The target was a DUF6488 family protein from Chitinimonas, or possibly one domain of it. The site centred on a set of strands bearing Phe97 and Leu105, bordered by loops carrying Asn73, Asn103 and Leu113, with Lys53 and an acidic stretch around Glu29 farther out. The structures and outcomes here were all computed, and experiments might show something different.

Target sequence: MKLWKQTLIGTLFALSTLAAHAHGNHGDEEPISKDGATARGNKVIEMLVDSKKLQLSWKMTSAKEISSRDTPNGPVWVVSYQNPAESDTAKRTLYIFLDDVGNYLGANHTGTL

Starting binder: MSEEESSSREIIELLQQLHYIYRILRRIKKRARARGNPQIARIAEYLMDILERMLRELQEAQI

In silico complex, binder last:
């Protein structure tokens, strides 16, 4: 009984692999544009301020630079923001990383992936 | 290279992979519902709930 449940779980993972091949033909989510990445980055700023990870002054900032970097797991949008109100100069630039469809991957102050 | 920088890169890569798996599970759930297979849809939902918690925790550690 327990053994058949583990076989079922293994079969589901194998079916997930087959679904990935079908996904390549017609994706439910399309890659976002540069403007889409900017809009998503602005939402991430709001989220980080609302969760107290950034001070309120970050809500007044705009995206400074938007670029795309290739990684082994696909392209990553890098959206940068600059906030002169930050007293720590090492924390005045924020880089937000998004996957190709706009999912938030993380942020840092150095821009390194 | 510091352990913090290496760990941050590993978390970003893991997030990329977990988001990919989440999209696969969402497609499996959608197709299972369309075919009238509620057991498969419930299993997919369970796995998606686990992934949502993992994604939230990993994203909150990033900054």
């Amino acid at each position: 009984m327990k053994l058949w449940k583990q076989t079922l779980i293994g079969t589901l993972f194998a079916l997930s692999t087959l679904a990935a091949h079908a996904h390549g033909n017609h994706g439910d989510e399309e890659p976002i544009s540069k403007d889409g990445a900017t809009a998503r980055g602005n939402k991430v700023i709001e989220m980080l301020v609302d969760s107290k990870k950034l001070q309120l002054s970050w809500k007044m900032t705009s995206a400074k630079e938007i670029s795309s970097r290739d990684t082994p797991n696909g392209p990553v949008w890098v959206v940068s923001y600059q906030n002169p109100a930050e007293s720590d100069t090492a924390k005045r630039t924020l880089y937000i990383f998004l996957d190709d469809v706009g999912n938030y991957l993380g942020a840092n102050h150095t821009g390194t992936l | 290279m510091s352990e913090e920088e290496s760990s941050s890169r590993e978390i970003i890569e893991l997030l990329q992979q977990l988001h990919y798996i989440y999209r696969i599970l969402r497609r499996i759930k959608k197709r299972a519902r369309a075919r009238g297979n509620p057991q498969i849809a419930r299993i997919a939902e369970y796995l998606m709930d686990i992934l949502e918690r993992m994604l939230r925790e990993l994203q909150e550690a990033q900054i």

The binder had 63 residues and made most of its contacts through its first helix, with the end of its second helix and its tail also reaching the target. Each candidate was compared with the parent sequence, meaning the best design up to that point.

The first candidate changed Gln16 to Phe. On the binder's first helix, this glutamine had hydrogen-bonded to the target's Thr71 and rested against Asn73 and Leu105. Predicted binding dropped sharply, and no reliable complex emerged. Phenylalanine is bulky and cannot donate a hydrogen bond, which may have suited this partly polar spot poorly.

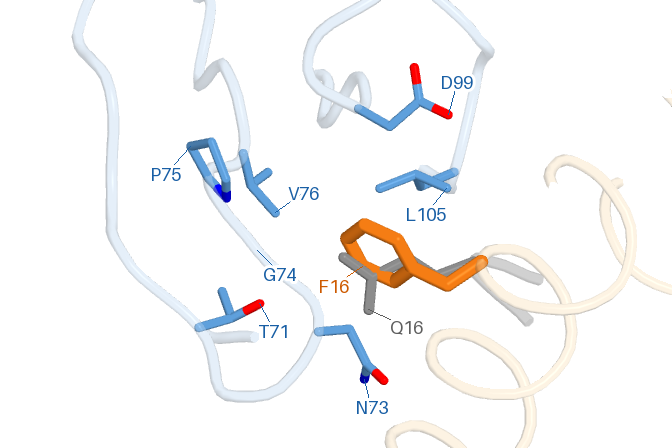
Gln16 to Phe near the target's Thr71, Asn73 and Leu105, with the old side chain in gray, the new one in orange and target residues in blue. These views use one predicted model apiece and draw its polar contacts as dashes; only those that persist from model to model count as bonds in the text.

Farther along that helix came Arg27 to Tyr, at a residue that had only grazed the target's His26 and Gly27. Computed affinity did not depart from that of the parent sequence. The tyrosine found no stable partner, while the binder shifted and its Arg23 gained a salt bridge to the target's Asp100. Arg27 had probably contributed little.

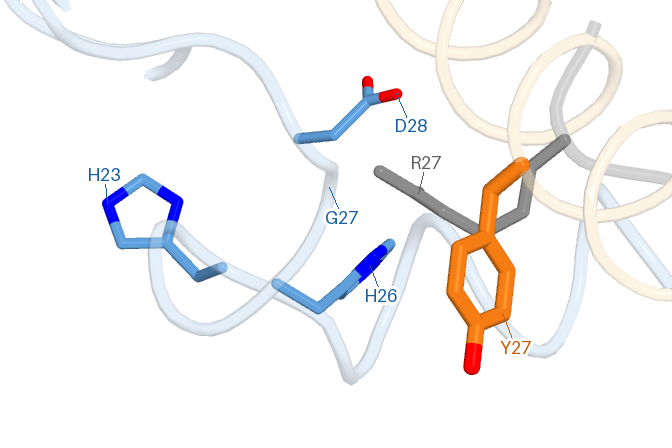
Arg27 to Tyr beside the target's His26 and Gly27.

The next candidate combined Arg9 to Glu with Ile28 to Val, both in the first helix. Arg9 had lain against the target's Leu113 and hydrogen-bonded to its backbone, whereas Ile28 had no consistent contact. The complex was predicted to form less readily. Glu9 kept the packing without the hydrogen bond, Val28 stayed clear, and the binder's Arg31 bonded to the backbone of the target's Ala22. Leu113 ends the target chain as modelled, so its carboxylate might have repelled a glutamate, though neither edit was tested alone.

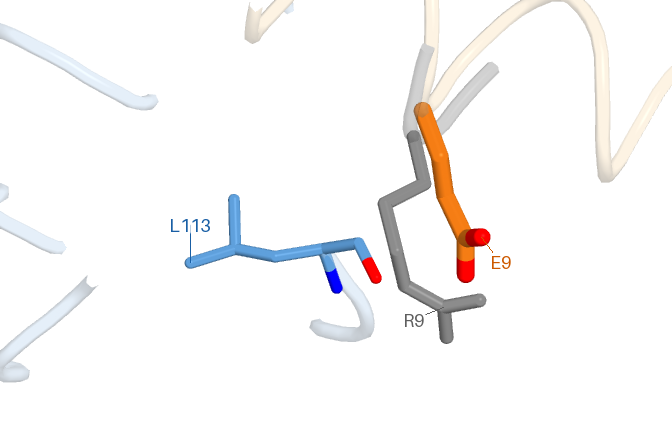
Arg9 to Glu next to the target's Leu113.

Arg26 to Lys altered a first-helix residue that had formed a salt bridge with the target's Glu29. According to the model, recognition probably remained intact. The lysine held no lasting contact, and the binder's Ile12 slipped off the target's Phe97. Evidently the salt bridge was dispensable, as exposed ion pairs often are.

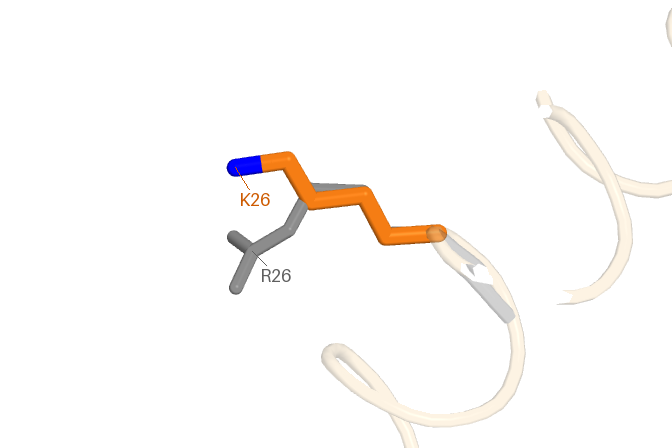
Arg26 to Lys, with the old binder laid onto the new pose and no target residue near enough to draw.

At the end of the second helix, Glu60 to Ala trimmed a residue whose backbone had hydrogen-bonded to the target's Lys53. Predicted binding stayed put. Alanine kept that bond, which needs no particular side chain, and the binder's Gln62 added its own backbone bond to Lys53.

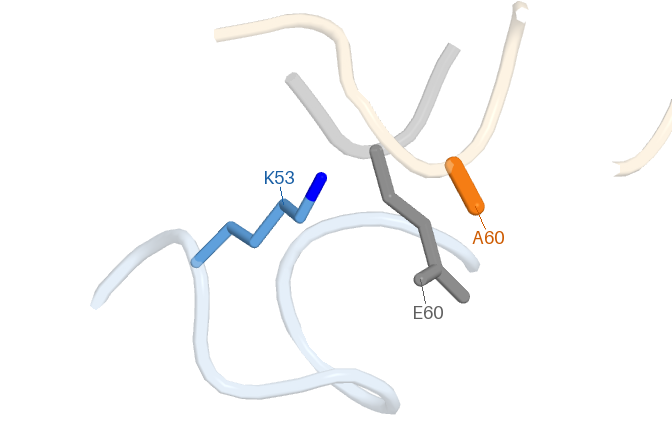
Glu60 to Ala beside the target's Lys53.

Back on the first helix, Tyr20 to Lys replaced a ring that had just brushed the target's Ala20. Modelled affinity was about level with the parent sequence. The lysine reached the backbone of the target's Asn73, while the binder's Ile12 lost touch with Phe97. The gain and loss may have cancelled, or both may have been minor.

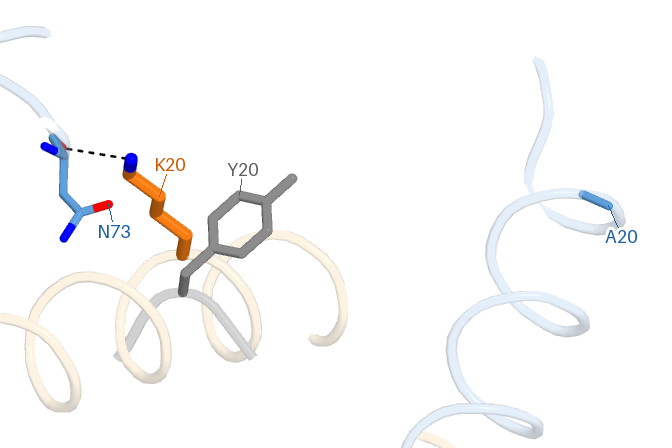
Tyr20 to Lys with the target's Ala20 and Asn73.

Arg26 to Lys then returned, paired with Gln62 to Val. Arg26 had bridged to the target's Glu29, and Gln62, in the binder's tail, had touched Gly106 and hydrogen-bonded to the backbone of Leu105. This complex was expected to form less readily. Lys26 retained the salt bridge this time and the binder's Gln17 bonded to Asn73, but Val62 kept only the Gly106 contact. Since Lys26 alone had been neutral, the valine was the likelier cause, perhaps because its side chain cannot hydrogen-bond to an exposed backbone.

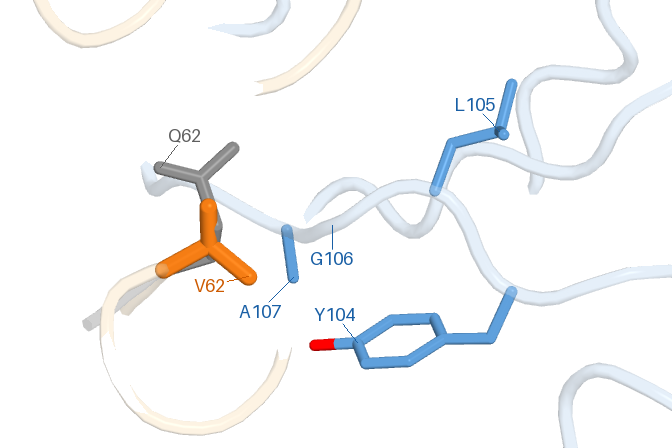
Gln62 to Val near the target's Leu105 and Gly106.

Another candidate joined Tyr20 to Ile with Arg23 to Thr. Tyr20 had scarcely met the target's Ala20, while Arg23, a helical turn away, had leaned on Glu29 and formed a salt bridge with Asp99. The model suggested that recognition was essentially unchanged. In a shifted pose, Ile20 met the target's His26 and Thr23 had no regular partner. The binder's Ile24 reached Ala19, and its Gln62 traded Gly106 for a backbone bond to Lys53. Either these contacts compensated, or the Asp99 bridge had mattered little.

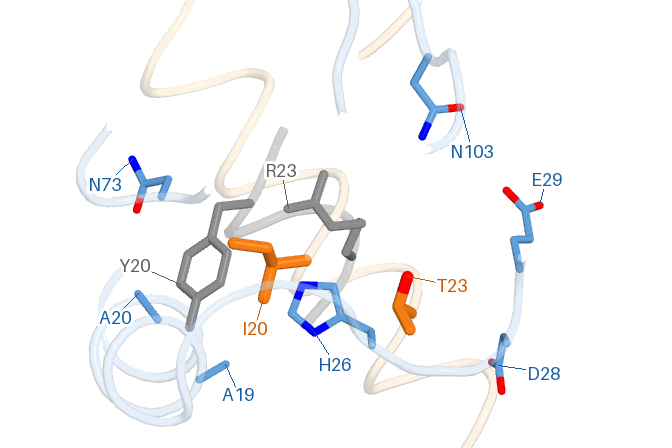
Tyr20 to Ile and Arg23 to Thr among the target's Ala20, His26 and Glu29.

His19 to Asp changed a residue midway along the first helix that had rested on the target's Asn103. Binding fell steeply in the prediction, and the binder could not be placed with confidence. A short, negative side chain would offer less packing surface and sit near the target's Asp99, which could explain the loss.

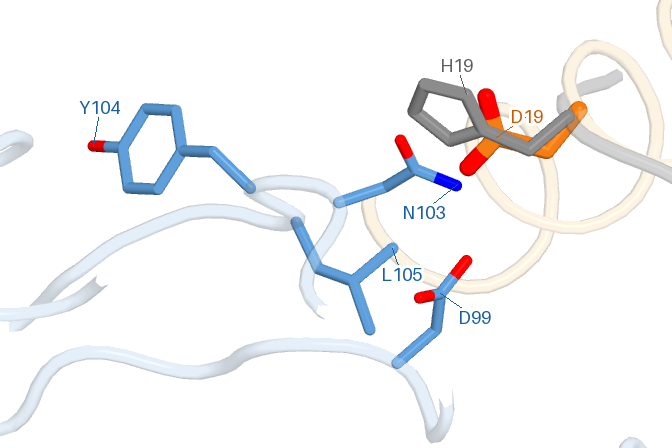
His19 to Asp laid onto the earlier pose, near the target's Asp99, Asn103 and Leu105.

Gln16 to Asn shortened the side chain that had bonded to the target's Thr71 and contacted Asn73 and Leu105. Computed affinity declined far below that of the parent sequence, leaving no trustworthy pose. The amide was the same but one methylene closer to the helix. Taken with the phenylalanine result, this suggested that the position needed both polarity and reach.

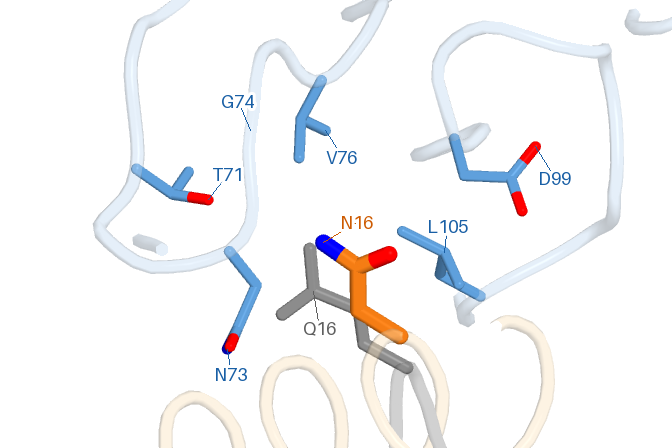
Gln16 to Asn near the target's Thr71, Asn73 and Leu105.

Arg9 to Tyr and Glu60 to Tyr were made together, replacing the residues bonded to the backbone of the target's Leu113 and to Lys53, respectively. The model had the complex forming less readily and gave no dependable arrangement. Position 60 had tolerated alanine, which cast some suspicion on position 9, but a bulky ring might have interfered at either.

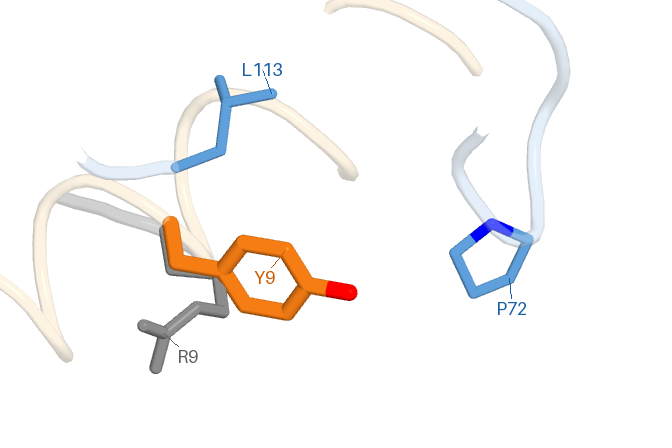
Arg9 to Tyr laid onto the earlier pose, beside the target's Pro72 and Leu113.

Arg9 to Trp was a single edit at that same contact with the target's Leu113. By the model's estimate it probably impaired recognition, and again the pose was uncertain. Hydrophobic bulk apparently could not stand in for a flexible, positive side chain near the target's terminus.

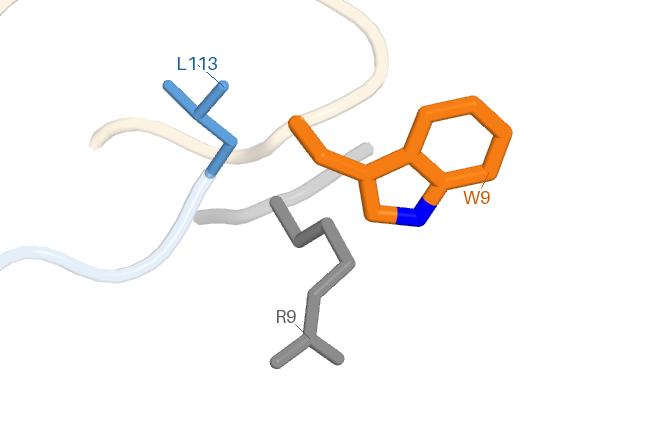
Arg9 to Trp next to the target's Leu113.

Arg9 to Lys came with Arg27 to Asp, changing the partner of the target's Leu113 and the residue that had skimmed His26 and Gly27. Predicted binding held steady. Lys9 still lay against Leu113, without the hydrogen bond. Asp27 bonded to the target's His23 but sat close to the like-charged Asp28, and the binder's Arg23 switched from Asp99 to Asp100. Across the position 9 variants, positive charge seemed more important than the hydrogen bond, although the second edit blurred that reading.

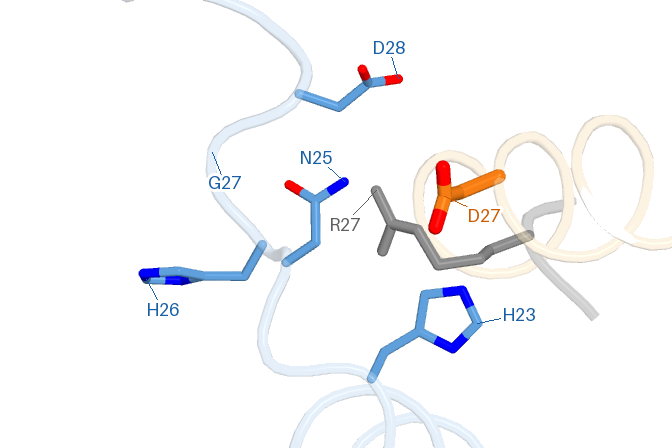
Arg27 to Asp near the target's His23, His26 and Asp28.

Gln17 to Glu put a charge on a first-helix residue that had only lightly touched the target's Asn73. Modelled affinity declined from the parent sequence. The glutamate's contact was just as faint, but the pose moved: the binder's Ile24 gained the target's Ala19, its Ile12 left Leu113, and its Arg23 lost Asp99. The local contacts did not explain the result.

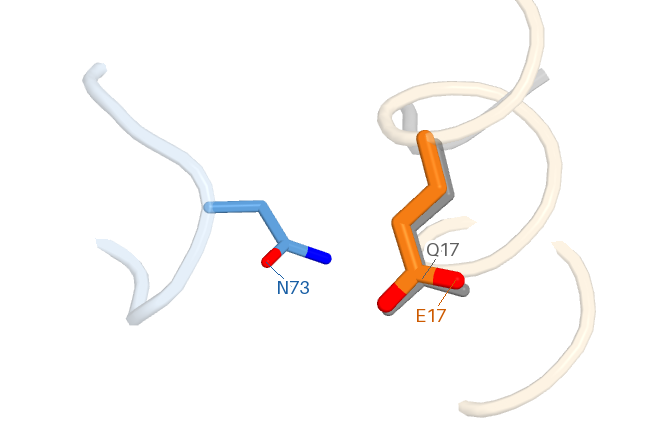
Gln17 to Glu beside the target's Asn73.

His19 to Phe exchanged the ring lying on the target's Asn103 for a nonpolar one. The complex was predicted to form far more readily, and this candidate became the parent sequence. Phe19 kept Asn103 and also covered Leu105. Elsewhere the binder's Glu60 gained a salt bridge to Lys53, and its Arg23 lost the one to Asp99. Burying more of the leucine was the likely benefit, consistent with the poor showing of aspartate here.

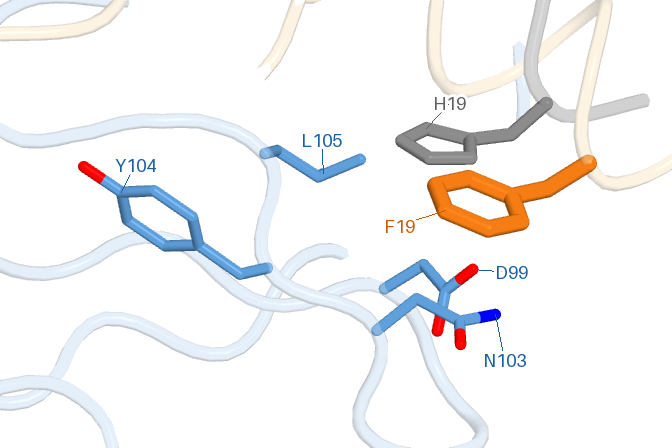
His19 to Phe with the target's Asn103 and Leu105.

On that background, Ile21 to Phe was combined with Ile63 to Arg. Ile21, in the first helix, had packed against the target's Leu12 and Leu15, and the terminal Ile63 against Leu48, Lys53 and Ala107. The model indicated that recognition was probably severely impaired, so neither edit was kept. Phe21 retained both leucines, while Arg63 swapped Ala107 for Met47. The binder's Glu60 lost its backbone bond to Lys53, though Arg23 regained Asp99. A positive charge in a greasy patch beside a lysine was a plausible cause, but the larger Phe21 could not be excluded.

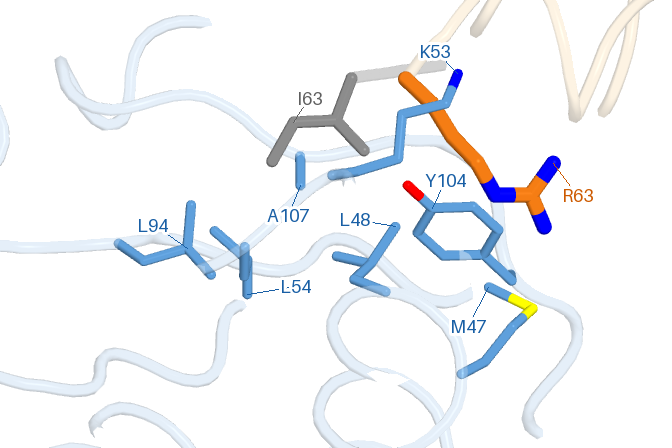
Ile63 to Arg among the target's Met47, Leu48, Lys53 and Ala107.

Gln16 to His revisited the residue that had bonded to the target's Thr71 and lain against Asn73 and Leu105. Predicted binding went up, and the edit joined Phe19 in the parent sequence. The histidine hydrogen-bonded to the backbone of Asn73 and packed against Asn73, Gly74 and Leu105, while the binder's Gln62 gained a backbone bond to Lys53. Imidazole plausibly supplied both the polarity that phenylalanine lacked and the reach that asparagine lacked, though those had been tried before Phe19 was present.

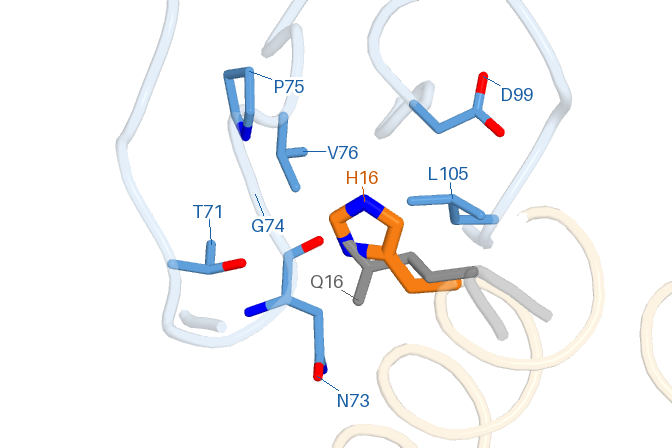
Gln16 to His near the target's Asn73, Gly74 and Leu105.

Glu13 to Gly and Leu15 to Ile were then made together in the first helix. Glu13 had been at the fringe of the target's Asn73, and the binder's Leu15 had rested on Leu105. Computed affinity improved over the parent sequence, and both edits were kept. Gly13 formed a backbone hydrogen bond to Asn73, and Ile15 stayed on Leu105. Removing a side chain may have let the loop approach the helix, but the two contributions could not be separated.

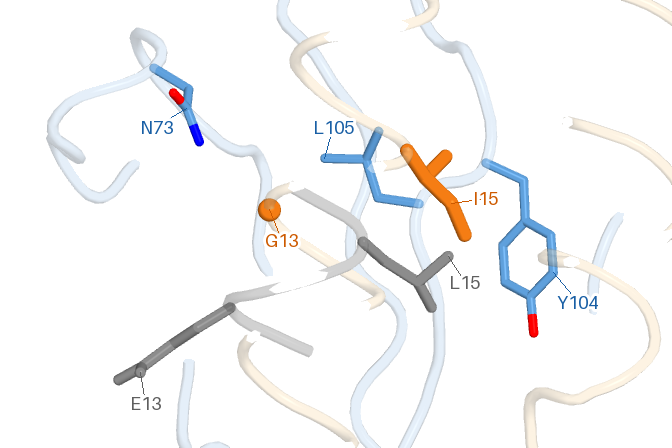
Glu13 to Gly and Leu15 to Ile with the target's Asn73 and Leu105.

That candidate was the best overall, carrying Gly13, Ile15, His16 and Phe19. It was predicted to bind far better than the starting design, with a confidently modelled interface.

Final binder: MSEEESSSREIIGLIHQLFYIYRILRRIKKRARARGNPQIARIAEYLMDILERMLRELQEAQI

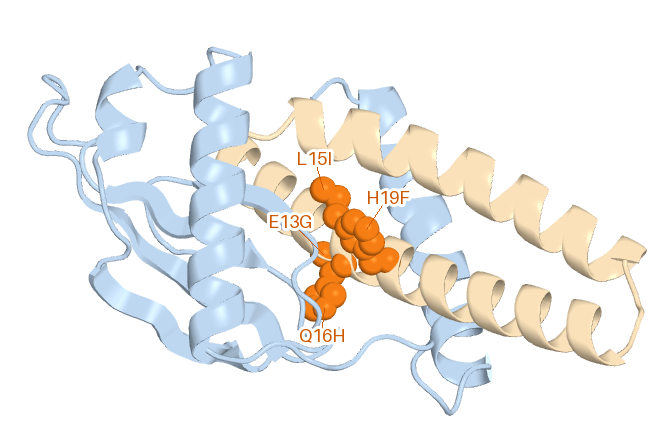
The final complex, with the target in pale blue, the binder in pale orange and the side chains that differ from the start as orange spheres.

Taken together, the predictions favored a binder that covered the target's Leu105 with nonpolar side chains at positions 12, 15 and 19, with phenylalanine especially effective at 19. The neighboring Asn73 loop called for hydrogen bonds: histidine at 16, neutral glutamine at 17 and possibly the backbone of a glycine at 13. Beside the target's Leu113, binder position 9 did best with arginine or lysine. In the tail, the evidence from paired edits supported keeping Gln62 polar and Ile63 hydrophobic against the target's Leu48 and Ala107.

The predictions disfavored acids at binder positions 17 and 19, phenylalanine or asparagine at 16, and tryptophan at 9, probably along with tyrosine and glutamate there. Positions 20, 23, 26 and 27 tolerated change, and the salt bridges to the target's Glu29 and Asp99 appeared to matter much less than the fit around Leu105 and Asn73.